User: The target is the acyl-CoA thioesterase YbgC from Pseudomonadota.

Target sequence: MSRVPGVNFVLPIRVYYEDTDAAGVVYYASYLKFLERARTEWLRALGYEQRRLAGDFGVAFVARSISAEYLKPALLDDLLNVSSTIESVGRVQVVFGQNVLRESAQGVELLLTAKMRVACVDSARMKAAAMPEDVFQTFRILTSNRTGNRA

Starting minibinder: SIEYKLQVKRKGNKLKFEIELDDGEVVIFDFKFSGKFSEEEIKKIIKRSKKEVVEYFKKIYGQ

Predicted complex (target, then binder):
């Protein structure tokens, strides 16, 4: 995987029995887990494993809000592509845009679209904390590259 | 662990979970479900979503 960060990140996820109800339909909270995995794997690709954030910087990223629209159900055995972009970043929070897409012989279907507000918190108190400078600058670059240079 | 209060609000095809932490911080999960859902389907979704959102929150904040 390239060390140069991309402006978006895609994580493929196969839907397993554990993700679904008895009828093979994905539980709504499973989408929250899929979205979290995608954000976590993007941070890993950028060099920021969860243990490193907690151990070296004393911080964690926690969900503060999600605004999501569920358009179509995901089903057992579906191959999902969870895409993530960074829409904005401040010193203590970051907003991700995330989509869940199903890939099949019929093409690509949008199943869910979401905006996820994530706060940087100190690990001990779970109170807002400034994100590590390297992380903040990385997120700024990814945000700027997605929206273009504004001057 | 973190003490919390959960409120669930539903209006039509929108479902909002508000989780108030003991320091006054509010965590919000706001869902919109497109398409046609029967009242029974909505009740099932609310029941499952409430349980699952609480479990997800406890893993994030209670760990």

Model: All structures and outcomes discussed here are computed predictions, not laboratory measurements.

User: In the first trial, what do the binder swaps L6V and S34K do?

Model: The variant is predicted to bind more weakly than the start. In a binder loop, K34 keeps the backbone hydrogen bond to target Y70 and the contact with L71, but loses serine's hydrogen bond to E69. Position 6, on the first strand, makes no lasting target contact. The lost bond may matter, though neither swap is isolated.

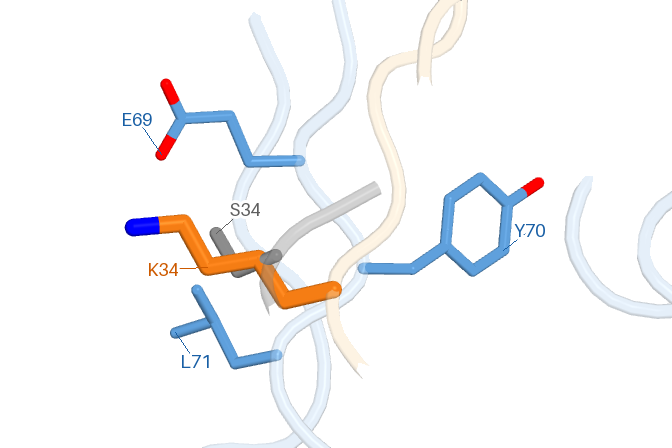
S34K near target E69, Y70 and L71, with the old side chain gray, the new one orange and target residues blue. Throughout, dashed lines are the polar contacts of just the one model drawn; the text follows the consensus of the predictions, so the two can differ.

User: What about D30Y and F31L on the third strand, with F33M in the following loop?

Model: They are predicted to be tolerated, without gain, so the start remains the current lead. Y30 keeps the backbone pairing and adds contact with target S67. L31 trades target L32 and I66 for Y28, while binder M33 and I45 both lose Y28. Gains and losses may cancel.

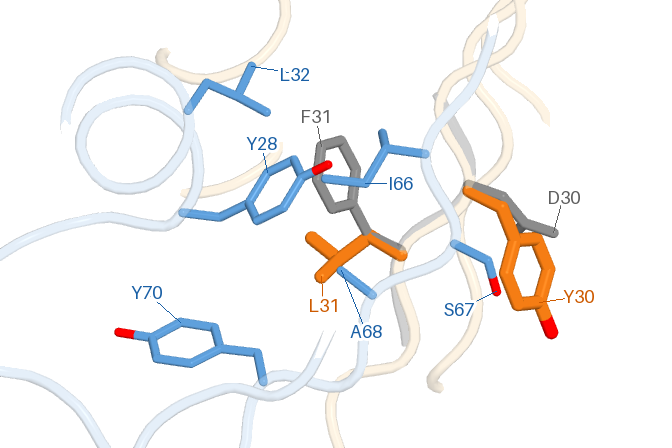
F31L and D30Y among target Y28, L32, I66, S67, A68 and Y70.

User: And F31I, K32E and Y61R?

Model: These are predicted to diminish binding. Originally, F31 touches target L32, I66 and A68, K32 lies against target E69, and the helix residue Y61 nestles among target V62, R64 and M126. The variant cannot be placed reliably, but charge repulsion is plausible: E32 would face target E69, and R61 target R64.

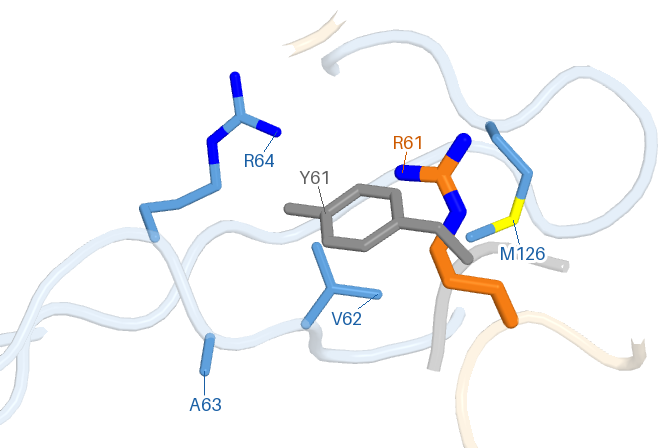
Y61R with target V62, A63, R64 and M126.

User: How does D30E fare with S34K?

Model: Predicted binding is about unchanged. E30 retains the backbone bonds to target I66 and A68 and gains a hydrogen bond to S67, perhaps offsetting the bond to target E69 that K34 again loses. Neither swap is kept.

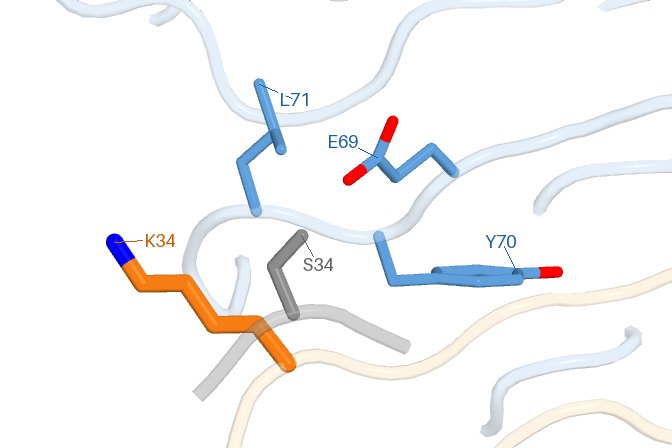
S34K beside target E69, Y70 and L71.

User: What happens with F29R, F31W and Y56F?

Model: The set is predicted to be severely damaging. In the current lead, strand residues F29 and F31 and helix residue Y56 together cover target L32, I66 and A68. No dependable bound structure emerges. A charge and a larger ring may fit this nonpolar patch poorly.

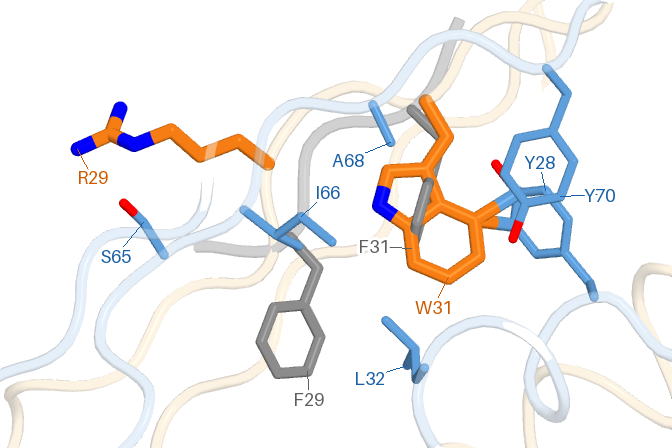
F31W and F29R with target Y28, L32, S65, I66, A68 and Y70.

User: And I28V, K32Y and Y61E?

Model: This design is predicted to bind more weakly, and its placement is uncertain. I28 and K32 originally pair with the target strand through their backbones, which other side chains could also do. Y61E is a reasonable suspect, since it removes a ring that packs against the target and a side chain that hydrogen-bonds to target A63 and R64.

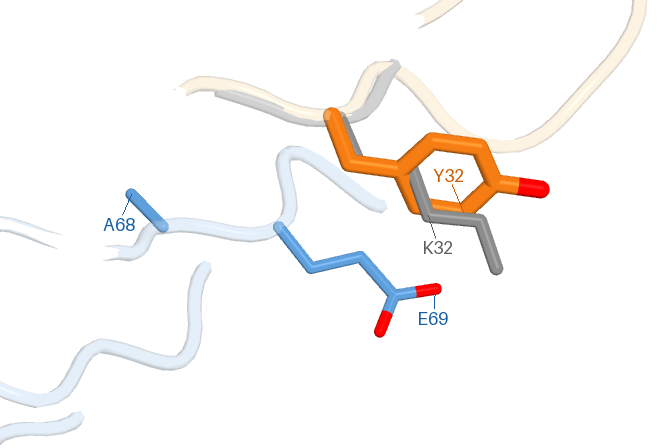
K32Y next to target A68 and E69.

User: What of F29H, E52A and Y61F?

Model: Together they are predicted to diminish binding. F29 originally touches target I66, and E52, on the helix, rests against target Y27 and A29 and bonds to the latter's backbone. The new contacts are unresolved, but histidine is more polar, alanine much shorter, and F61 lacks tyrosine's hydrogen-bonding hydroxyl. Any could contribute.

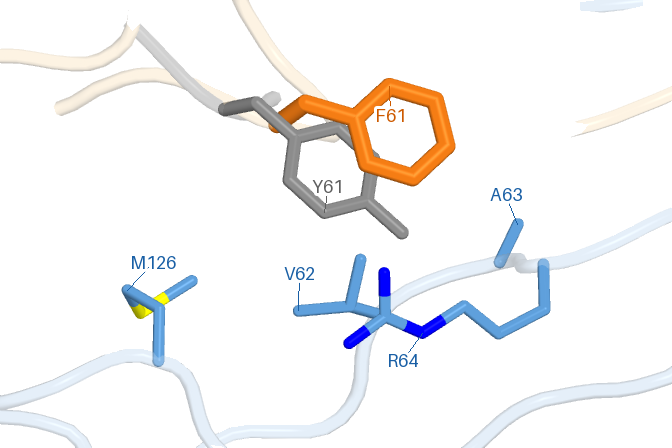
Y61F beside target V62, A63, R64 and M126.

User: How about I28T with Y56F?

Model: The pair is predicted to be tolerated, leaving the current lead in place. T28 preserves backbone pairing with target R64 and I66. F56 still touches target L32 and also reaches E36, while binder D23 loses its salt bridge to target K127.

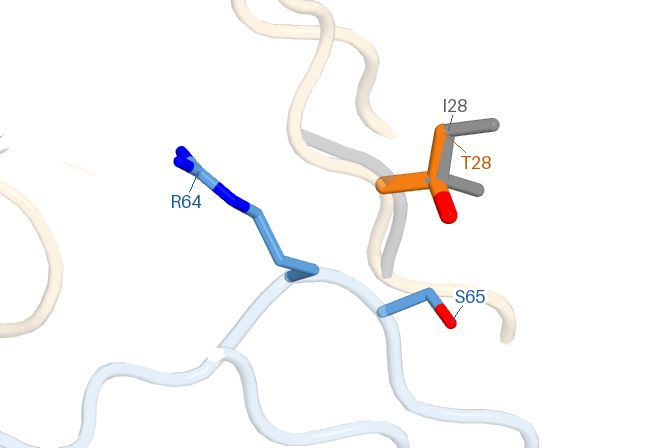
I28T alongside target R64 and S65.

User: And I28T and Y56F together with F33L?

Model: This design is predicted to bind far more tightly and becomes the current lead, carrying all three swaps. Only F33L separates it from the previous trial, so leucine makes the difference in this background.

The contacts do not readily explain the size of the gain, since L33 touches target Y28 and Y70 just as phenylalanine does. Nearby, D30 gains target S67, S34 shifts its hydrogen bond from target E69 to the Y70 backbone, and F31 loses target I66 and A68. The smaller, branched side chain may let the loop settle better.

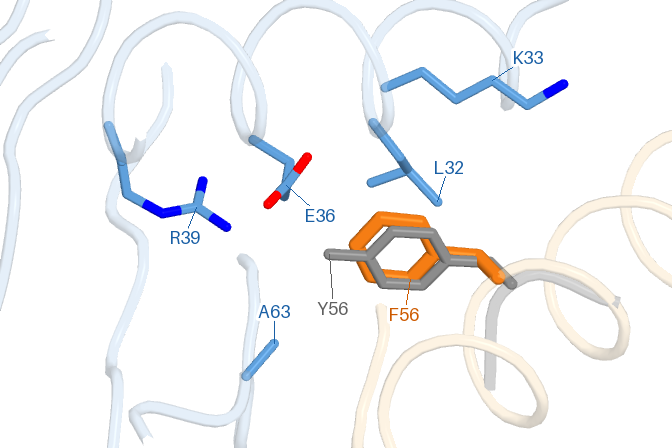
Y56F among target L32, K33, E36, R39 and A63.

User: From there, what do D23Y and Y61F do?

Model: They are predicted to diminish binding sharply, with no trustworthy bound arrangement. D23Y removes the loop charge that pairs with target K127. Y61F keeps the ring but removes the hydroxyl available for bonding to target A63 and R64. Either polar loss could be responsible.

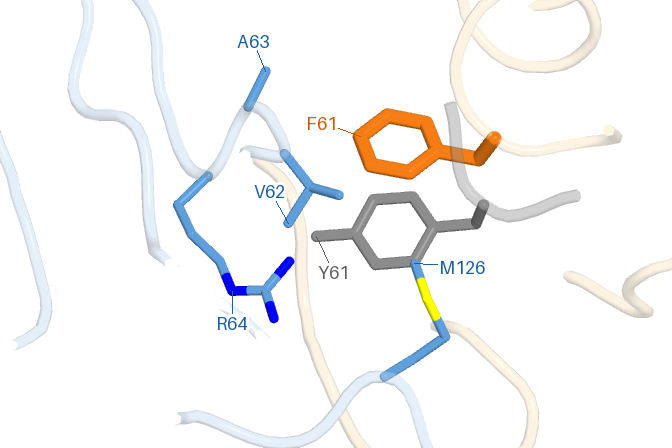
Y61F facing target V62, A63, R64 and M126.

User: What about D30E, L33F and S34K?

Model: The result is predicted to bind much more weakly than the current lead. E30 loses contact with target S67, K34 loses serine's extra bond to target Y70, and binder K32 loses a salt bridge to target E69. F33 still touches target Y28 and Y70, yet its return is the likeliest cause, because it undoes F33L and the other two swaps are tolerated together in the starting design.

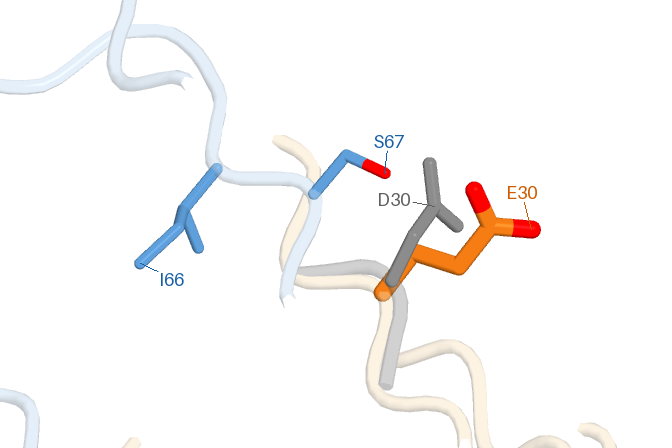
D30E near target I66 and S67.

User: And E25V, T28A and F56I?

Model: These are predicted to be highly damaging. In the current lead, strand residue E25 only grazes target R64, T28 pairs with the target backbone, and F56 lies against target L32 and E36. The variant's contacts are uncertain. Alanine favors strands less than threonine does, and isoleucine may not fill the ring's space.

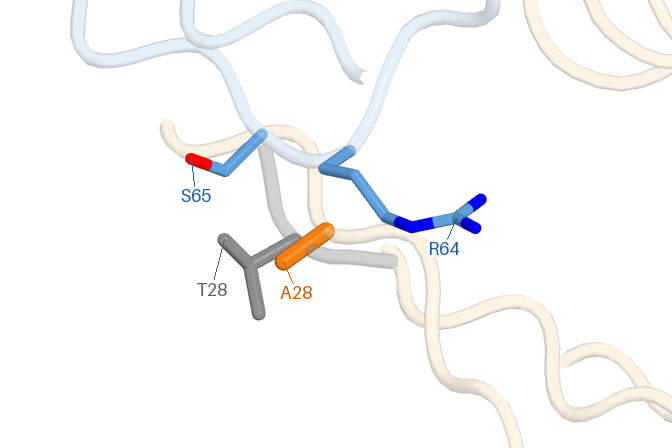
T28A with target R64 and S65.

User: How do L33M, I45M and E52R fare?

Model: They are predicted to diminish binding greatly. M33 keeps target Y28 but loses Y70, while M45, on the helix, retains Y28. R52 still touches target Y27 and A29 but brings a positive charge close to target K33. Repulsion and poorer loop packing are both plausible causes.

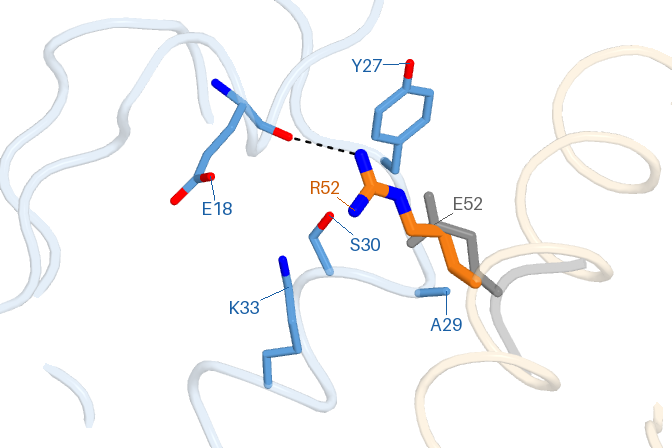
E52R among target E18, Y27, A29, S30 and K33.

User: What do L6V and S34K do on the current lead?

Model: Here they are predicted to boost binding, and both are carried forward. V6 has no persistent target contact, and K34 keeps target L71 while giving up the hydrogen bonds to Y70. Binder F31 gains target A29, and Y61 loses its packing against target R64.

These contacts offer no clear explanation. The same pair is predicted to be damaging in the starting design, so its effect depends on the surrounding sequence, perhaps because S34 here has no bond to target E69 to lose.

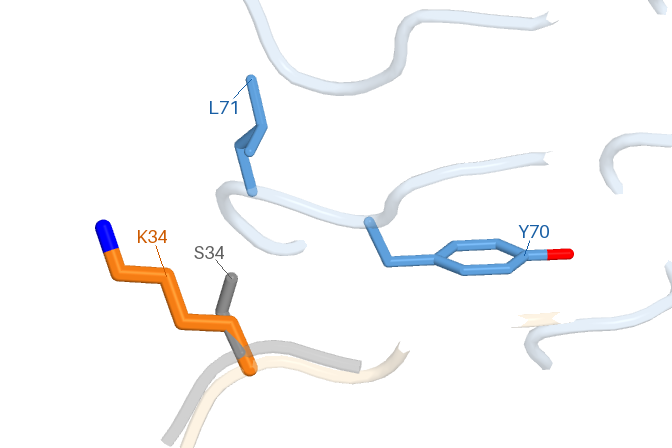
S34K next to target Y70 and L71.

User: What about V27E and V53F?

Model: The variant is predicted to bind far more weakly and has no reliable placement. Strand residue V27 normally rests against target R64, while helix residue V53 only brushes target A29 and L32. Glutamate might seem a good partner for arginine, but it could sacrifice nonpolar packing, or the bulky F53 could crowd the interface.

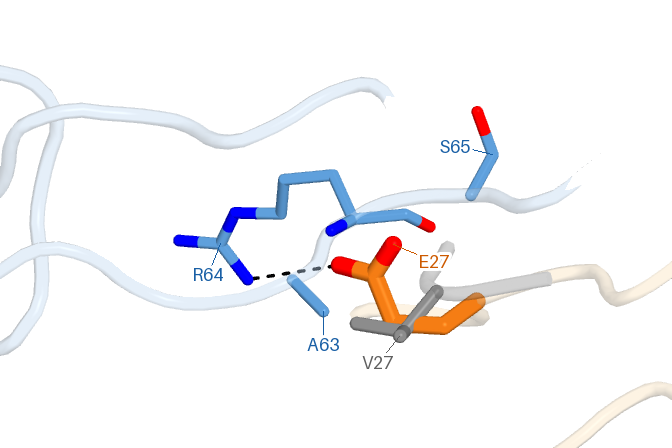
V27E beside target A63, R64 and S65.

User: And L33K, F37S and F56Y?

Model: This combination is predicted to be strongly damaging, and the new contacts cannot be assigned. K33 puts a charge where leucine meets the rings of target Y28 and Y70, a likely cost. Loop residue F37 only skims target Y28 but might support the binder's fold, and Y56 restores a hydroxyl near target L32 and E36.

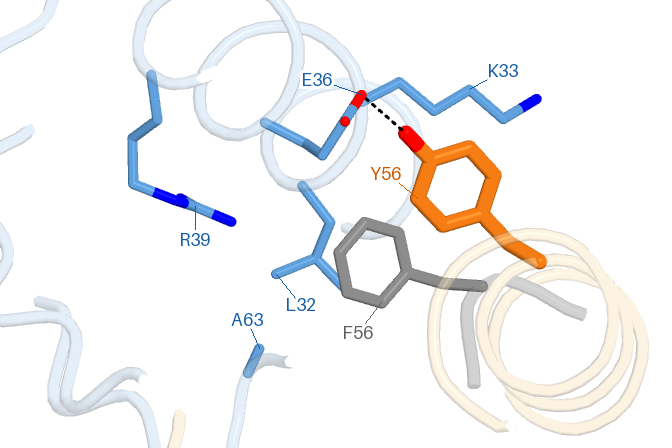
F56Y with target L32, K33, E36, R39 and A63.

User: What happens with D30I and K58L?

Model: They are predicted to be tolerated, and the current lead stays. Like aspartate, I30 pairs with the backbone of target I66 and A68 and touches S67. Helix position 58 makes no stable target contact either way. Binder K32 loses its salt bridge to target E69 at no evident net cost.

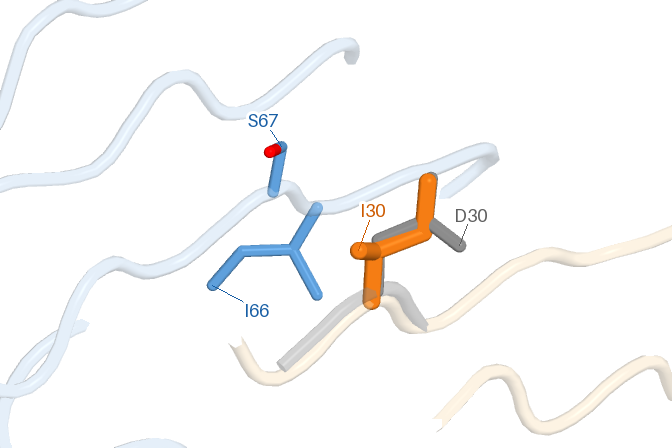
D30I alongside target I66 and S67.

User: And D30I with S38T?

Model: Predicted binding again stays about level, so neither is kept. I30 preserves the same contacts, loop position 38 does not steadily engage the target, and the K32 salt bridge again disappears. This suggests that position 30 contributes mainly through its backbone.

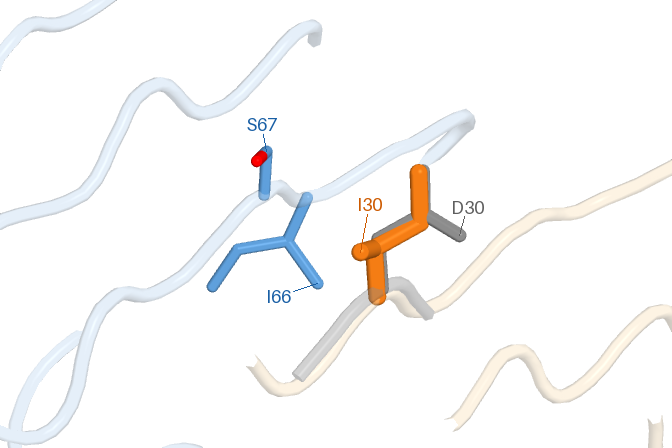
D30I with target I66 and S67.

User: Which design is best overall, and what does this target want from a binder?

Model: The best carries L6V, I28T, F33L, S34K and Y56F. It is predicted to bind far more tightly than the start, with a confidently modelled interface.

Final sequence: SIEYKVQVKRKGNKLKFEIELDDGEVVTFDFKLKGKFSEEEIKKIIKRSKKEVVEFFKKIYGQ

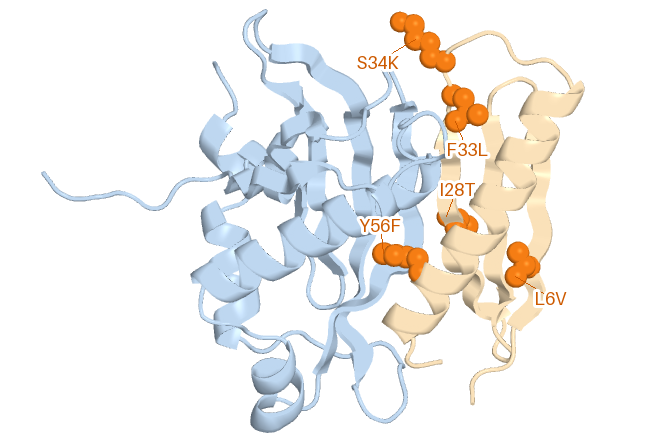
The final complex, with the target pale blue, the binder pale orange and side chains that differ from the start as orange spheres.

The predictions favor a binder strand whose positions 28, 30 and 32 pair backbone to backbone with target R64, I66, A68 and Y70. Position 30 accepts varied side chains. Alongside, they favor nonpolar packing: V27 against target R64, and F29, F31 and F56 around target L32. The clearest preference is leucine at 33, against target Y28 and Y70, with binder I45 also covering Y28.

The favored design keeps Y61, which packs against target V62 and M126 and hydrogen-bonds to A63 and R64. It also keeps acidic D23 and E25 opposite target K127 and R64, and E52 beside target Y27 and A29. V6 with K34 is predicted to be advantageous only in the improved background.

The predictions disfavor designs with charges at 29 or 33, arginine at 52, glutamate at 27 combined with bulk at 53, or a replacement for Y61. Those warnings come from combined swaps, so the share of each remains an inference.